The target is an ASCH domain-containing protein from Actinomycetes.

Target sequence: MWPRIGALRTLALGTPGELRATLNTLVLAGVKTATAGRLAEYAEEGEELEQVGERLVLVDDNDALAGVVEITGVEVVRFGDVPWEFARAEGEGDRSIEEWRAGHSAYWARLGTPVDDDTPIVCLRLRLVSGGEGGVASGDLGT

Starting nanobody, numbered sequentially along the chain: QVQLQESGGGLVQPGGSLRLSCAASGTIVILLRLGWYRQAPGKERELVASINIYEYAKYAESVEGRFTISRDNVKNTLYLQMNSLKPEDTAMYYCRDLDTGSWGQGTQVTVSS

Folding the sequences together gives this model.
């Protein structure tokens, strides 16, 4: 099961270290408004899908609160069917859906959890509610 | 603003190797996609290799299997390991932040016998 802070599930993006720090920075800047995960991870962790309106605690490598996000969309799609609009919302610099798929396929393969076009992917949409202790700059919410 | 500085160029014999480095610096640096370009005399700059935040790399056909792009996110440094160098690889090599369009100053690679 994923850790909780209070009543809220935590959201740990990417792998620990510089990737997580970069992904967290993108969320805190309002650039990253989507994240993708393997549906199989939910079963492995004994977790249900997130729900629209659910808040999650974005965490750093010390499991400390980096921010709070709210889920604004939840969809499970085949990896090969993930749309460009979702990949663009991830804000990770991909220039096409083909680049997004190639990069994510390589990423999951390196983790020992390879995916193919039929693999179910949880596509979350989210928005920053607050950044750590100070709250969210108005521009970061996609005004 | 990101500032990019290449190093590691030089003169090498055919079949030799070089490792180029590109150090990134700036006030706030978010590095998403990075690339190496090269420009031979009288030719256009061409993309040699690119890499994303997940370390997924793409290569020009002319260098695939011989060159390896990598990044060190702790040091904010981009690398190009160039093996089995050919005279056709002679060029000025530039690193680039592919999202901002920022260029480095370049480092010369000369492959000659």
């Amino acid at each position: 099961m994923w850790p909780r802070i209070g009543a809220l599930r935590t959201l740990a993006l990417g792998t620990p270290g510089e990737l997580r720090a970069t992904l967290n920075t993108l969320v805190l800047a309002g650039v990253k408004t989507a994240t993708a995960g393997r549906l199989a991870e939910y079963a492995e962790e004994g977790e249900e899908l997130e729900q629209v309106g659910e808040r999650l605690v974005l965490v750093d490598d010390n499991d400390a609160l980096a921010g709070v996000v709210e889920i604004t969309g939840v969809e499970v799609v085949r990896f090969g069917d993930v749309p460009w609009e979702f990949a663009r919302a991830e804000g990770e610099g991909d220039r096409s859906i083909e680049e997004w798929r190639a990069g994510h396929s390589a990423y999951w393969a390196r983790l020992g959890t390879p995916v193919d076009d039929d693999t179910p992917i949880v596509c979350l949409r989210l928005r920053l509610v607050s950044g750590g202790e100070g709250g969210v700059a108005s521009g970061d919410l996609g005004t | 603003q990101v500032q990019l500085q290449e190093s590691g160029g030089g003169l090498v014999q055919p079949g030799g190797s070089l490792r180029l480095s590109c150090a990134a610096s700036g006030t706030i640096v978010i590095l998403l996609r990075l690339g190496w370009y090269r420009q031979a005399p009288g030719k256009e700059r061409e993309l040699v290799a690119s890499i994303n935040i997940y370390e997924y790399a793409k290569y020009a056909e002319s260098v695939e299997g011989r060159f390896t792009i990598s990044r060190d996110n702790v040091k904010n440094t981009l690398y190009l390991q160039m093996n089995s160098l050919k005279p056709e690889d002679t060029a000025m090599y530039y690193c680039r932040d592919l999202d901002t369009g920022s260029w480095g100053q370049g480092t010369q690679v000369t492959v000659s016998s």

Every structure and binding outcome here is computed rather than measured.

Q: How does the nanobody variant Y54->N compare in affinity with the parent sequence, the best design so far?

A: It is predicted to fall far short. Y54, in CDR2, packs against the target's L19, E92, H104 and Y107 and hydrogen-bonds to E92, while its backbone bonds to R110. With asparagine, no reliable pose emerges, perhaps because a short amide cannot span these residues.

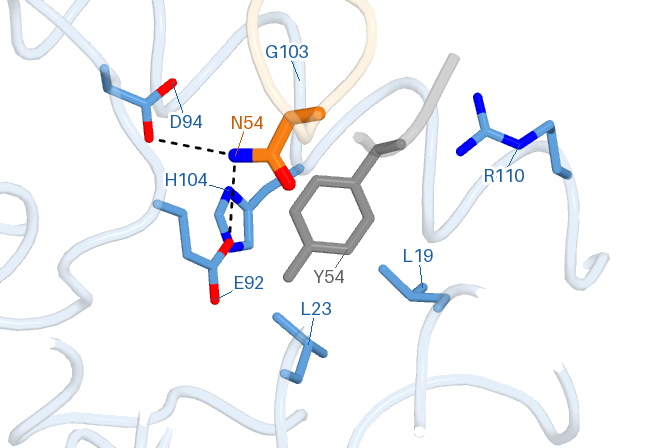
Y54->N near L19, E92, H104 and R110, with the old side chain gray, the new one orange and target residues blue. Each close-up shows one of several predicted models, with close polar atoms joined by dashes; the text follows the consensus of the predictions, so the two can differ.

Q: Does Y54->A give the target a stronger partner?

A: No, a much weaker one is predicted. Alanine removes both ring and hydroxyl, and the model cannot place the binder confidently. The backbone bond to the target's R110, still possible in principle, seems insufficient.

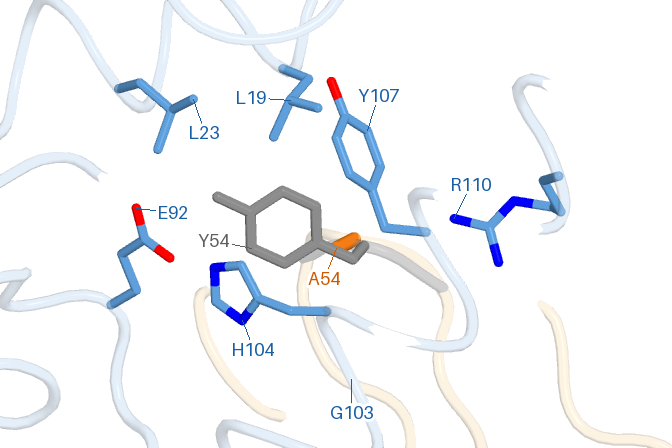
Y54->A laid onto the parent's pose, near target L19, E92, H104 and Y107.

Q: Could L32->F cost the binder some grip?

A: Yes, the modelled grip loosens sharply. L32, in CDR1, lies against the target's helical L26 and loop residue G93. Phenylalanine leaves the pose uncertain; it is also hydrophobic, but its rigid ring may not fit there.

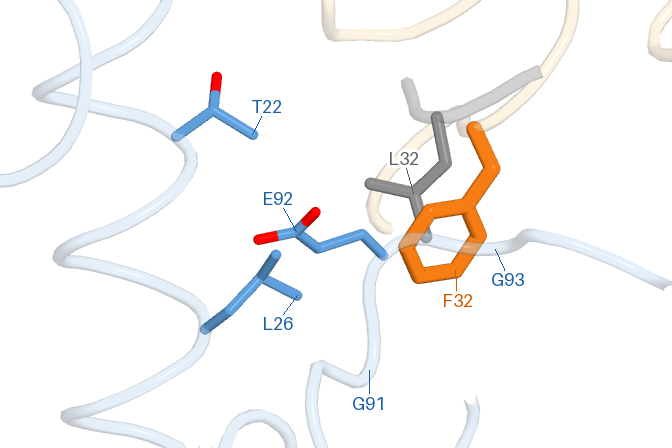
L32->F near target T22, L26 and G93.

Q: What is the verdict on R33->F: tighter, looser or the same?

A: Looser, by prediction. R33, in CDR1, rests on the target's G93, close to the like-charged R95. Phenylalanine removes that charge but yields no dependable pose. Having no polar group, it may be a poor match for this polar patch.

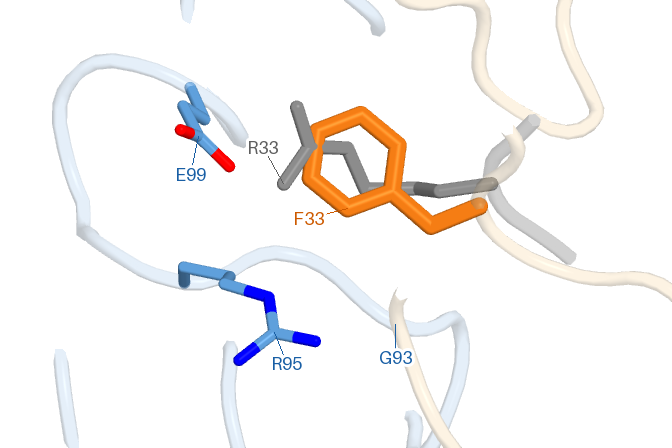
R33->F near target G93, R95 and E99.

Q: Which way does binding move with L32->I?

A: Steeply downward in the prediction. Isoleucine matches leucine in size but branches nearer the backbone, and no settled pose replaces the packing on the target's L26 and G93. Taken with phenylalanine, this suggests that shape matters here.

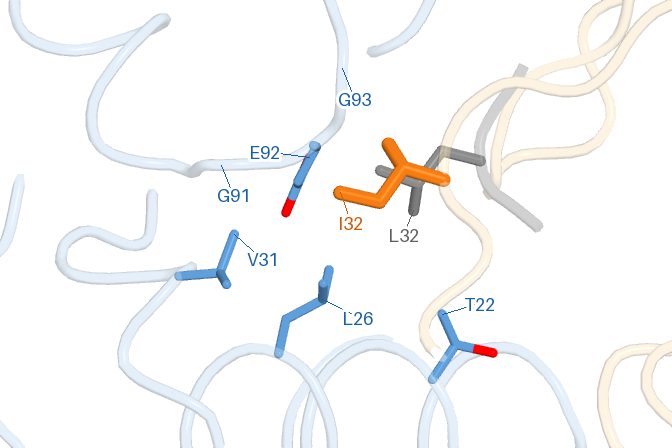
L32->I near target T22, L26 and G93.

Q: How does Y54->K measure up to the parent sequence?

A: Its predicted affinity is far lower. Lysine could in principle pair with the target's E92, yet the binder's placement becomes unreliable. A flexible, charged chain apparently cannot replace tyrosine against the target's L19, H104 and Y107.

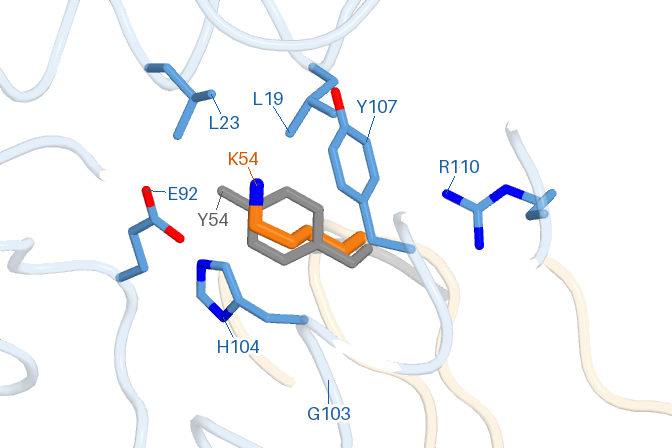
Y54->K near target L19, E92, H104 and Y107.

Q: Does E55->Q make a stronger partner?

A: No, the computed binding is about equivalent, so the parent sequence stays. E55, in CDR2, only grazes the target's R110, and glutamine only brushes its E18. The charge seems to matter little at this fringe.

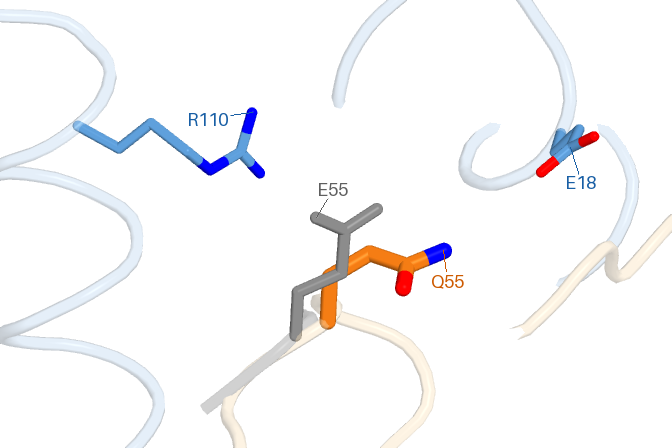
E55->Q with target E18 and R110.

Q: Might R33->W weaken the binder's hold?

A: No, the predicted hold tightens, and this variant becomes the parent sequence. Tryptophan keeps the packing on the target's G93, adds packing on E99 and hydrogen-bonds to D94, with no positive charge beside R95. Its ring NH, which phenylalanine lacks, may explain why this aromatic suits the site. Elsewhere, binder K58 gains a salt bridge to target E99, while binder D99 loses its bridge to target R95.

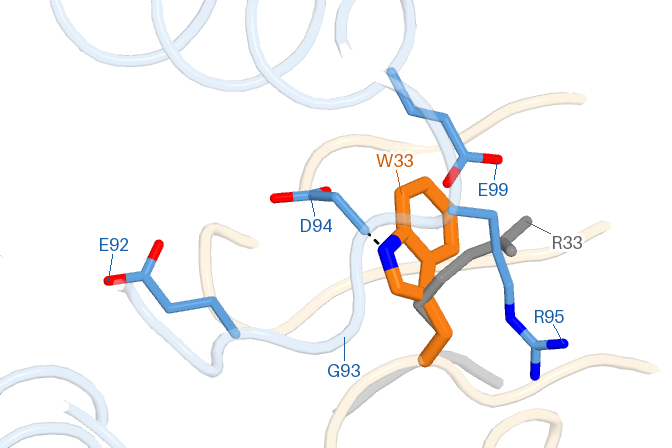
R33->W near target G93, D94, R95 and E99.

Q: Is binding tighter, looser or unchanged with Y54->F?

A: Far looser, the model predicts. In the current parent sequence, Y54 hydrogen-bonds to the target's E92 and H104. Removing just the hydroxyl leaves no trustworthy pose. Across the substitutions here, the inference is that the site needs a ring and its polar tip together.

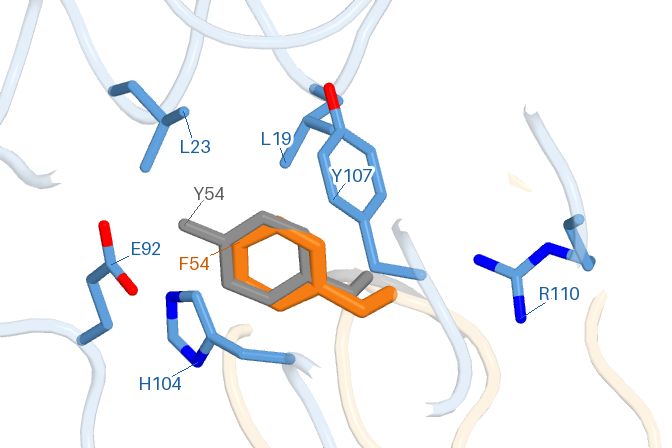
Y54->F near target L19, E92, H104 and Y107.

Q: Where does W33->N take binding?

A: Downward, as computed. Asparagine hydrogen-bonds to the backbone of the target's G93, but gives up tryptophan's packing on G93 and E99 and its bond to D94. Binder I53 also loses contact with target T22. A hydrogen bond without the broad ring appears to be a poor trade.

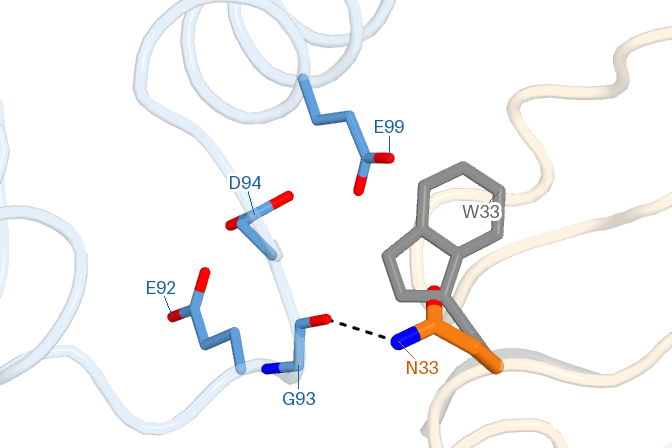
W33->N near target G93, D94 and E99.

Q: How does L98->W compare with the parent sequence?

A: It falls short in predicted affinity. L98, in CDR3, hydrogen-bonds through its backbone to the target's R95. Tryptophan packs against that arginine instead, and the bridge from binder K58 to target E99 disappears. The added bulk probably does not repay these lost polar contacts.

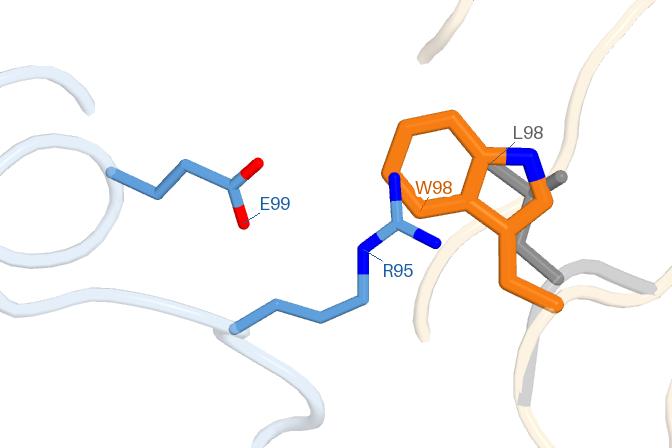
L98->W near target R95 and E99.

Q: Does the target gain a stronger partner with L98->E?

A: Yes, a stronger one is predicted, and E98 is carried forward. A salt bridge to the target's R95 replaces the backbone hydrogen bond. That arginine seems better served by an opposite charge than by leucine or tryptophan.

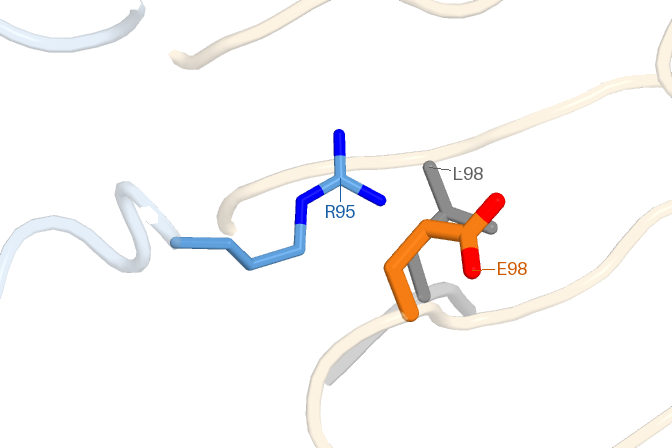
L98->E with target R95.

Q: Could D99->Q cost the binder part of its grip?

A: No, the modelled grip tightens, and Q99 joins the parent sequence. Binder D99, in CDR3, by now makes only glancing contact with the target's G93. Glutamine is longer and can donate a hydrogen bond, which it does to the G93 backbone. This plausibly outweighs the loss of packing between binder I30 and target L26.

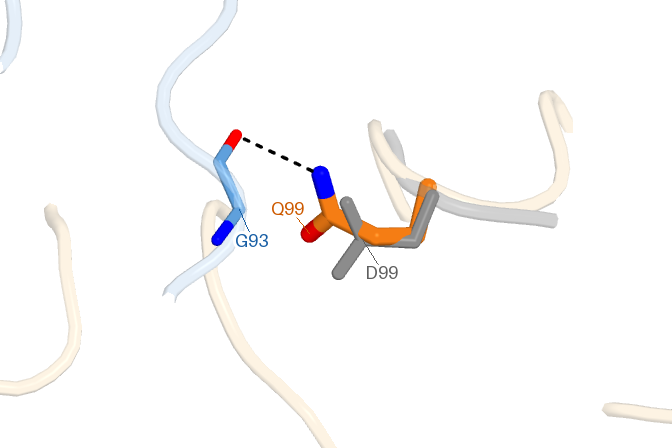
D99->Q with target G93.

Q: What is the verdict on T100->S?

A: About the same predicted binding, so T100 stays. Neither threonine nor serine at this CDR3 position keeps a lasting contact with the target, which fits the loss of a methyl group making little difference.

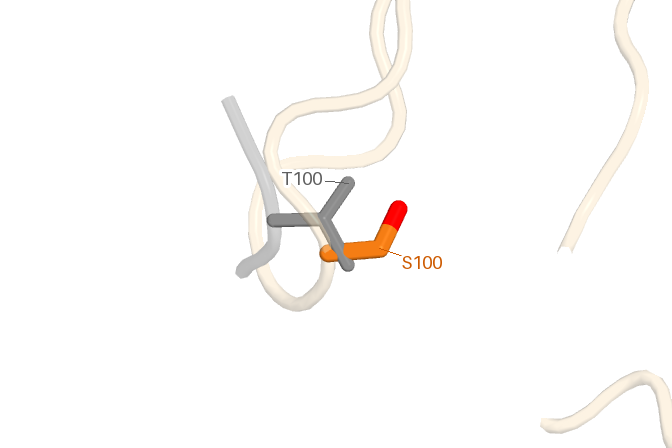
T100->S, with no target residue close enough to be drawn.

Q: In which direction does Y56->R move binding?

A: Far downward, according to the model. Y56, in CDR2, lies on the target's helical A102, G103 and A106, and arginine gives no credible pose. These small residues likely offer a shallow surface suited to a flat ring, with no charge for arginine to pair with.

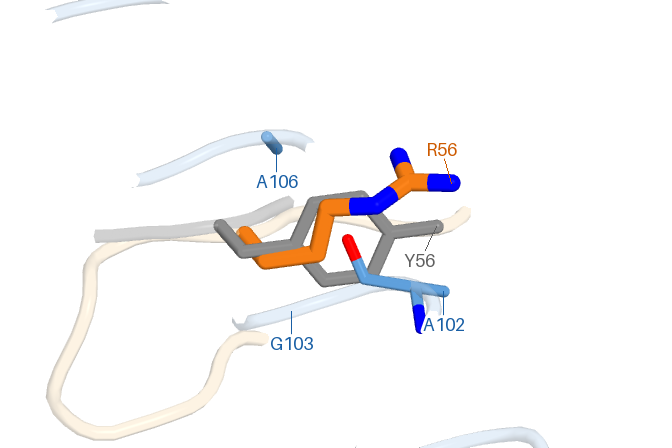
Y56->R near target A102, G103 and A106.

Q: How does Y56->N stand against the parent sequence?

A: Far below it in predicted affinity. Asparagine still touches the target's G103 and A106, but no longer A102. Binder E98 also loses its bridge to target R95, and binder Q99 its bond to target G93. The ring may therefore help seat the whole nanobody.

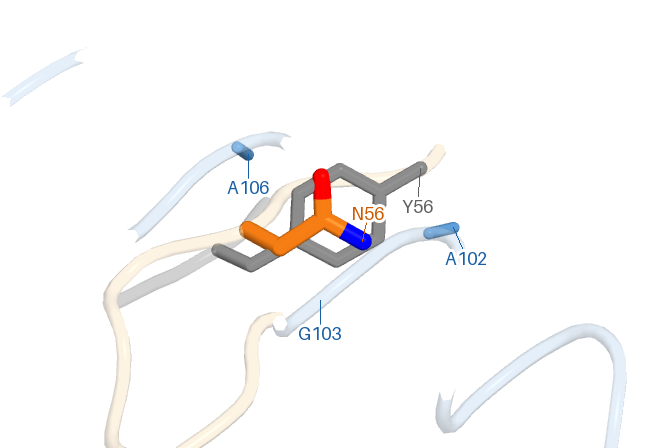
Y56->N near target A102, G103 and A106.

Q: Does W33->R offer the target a stronger partner?

A: No, a far weaker one is expected. Arginine forms a salt bridge with target E99, but presses against the like-charged R95 and forfeits tryptophan's contacts with G93 and D94. Binder K58 loses its own bridge to target E99, and binder Q99 its bond to target G93. The arginine may be competing with K58, so one new bridge need not be a net gain.

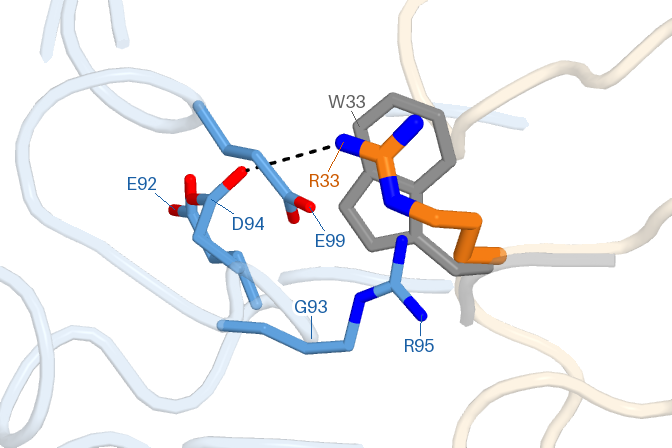
W33->R near target G93, D94, R95 and E99.

The best design overall carries R33->W/L98->E/D99->Q. It is predicted to bind far better than the starting nanobody, with a confidently modelled interface.

Final sequence: QVQLQESGGGLVQPGGSLRLSCAASGTIVILLWLGWYRQAPGKERELVASINIYEYAKYAESVEGRFTISRDNVKNTLYLQMNSLKPEDTAMYYCRDEQTGSWGQGTQVTVSS

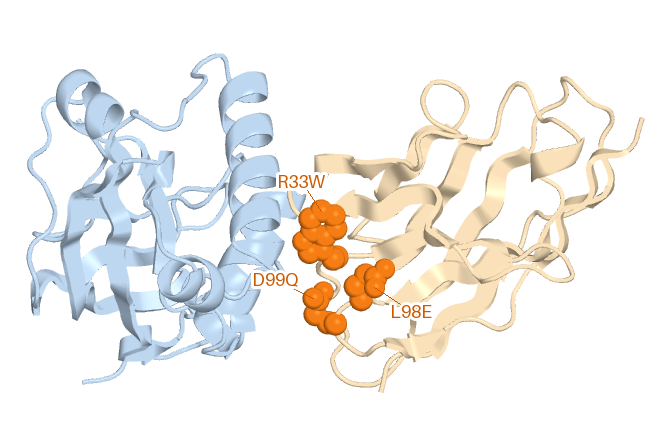
The final complex, with the target pale blue, the binder pale orange and side chains that differ from the start as orange spheres.

Against the target's helices, the predictions favor keeping the binder's existing side chains: tyrosine at 54, with its ring among L19, H104 and Y107 and its hydroxyl available to E92; tyrosine at 56, over A102, G103 and A106; and leucine at 32, between L26 and the neighboring loop. Binder I30 and I53 add packing, though neither is varied here.

Around the target's loop from G91 to R95, they favor tryptophan at binder position 33 for packing and a bond to D94, glutamate at 98 to pair with R95, and glutamine at 99 to reach the G93 backbone. The bridge from binder K58 to target E99 also appears worth preserving, while positions 55 and 100 tolerate the conservative substitutions tried.

They disfavor replacing either tyrosine, even with phenylalanine at 54, reshaping L32, putting a bulky ring at 98, or giving position 33 a small side chain, a purely nonpolar ring or a positive charge beside the target's R95.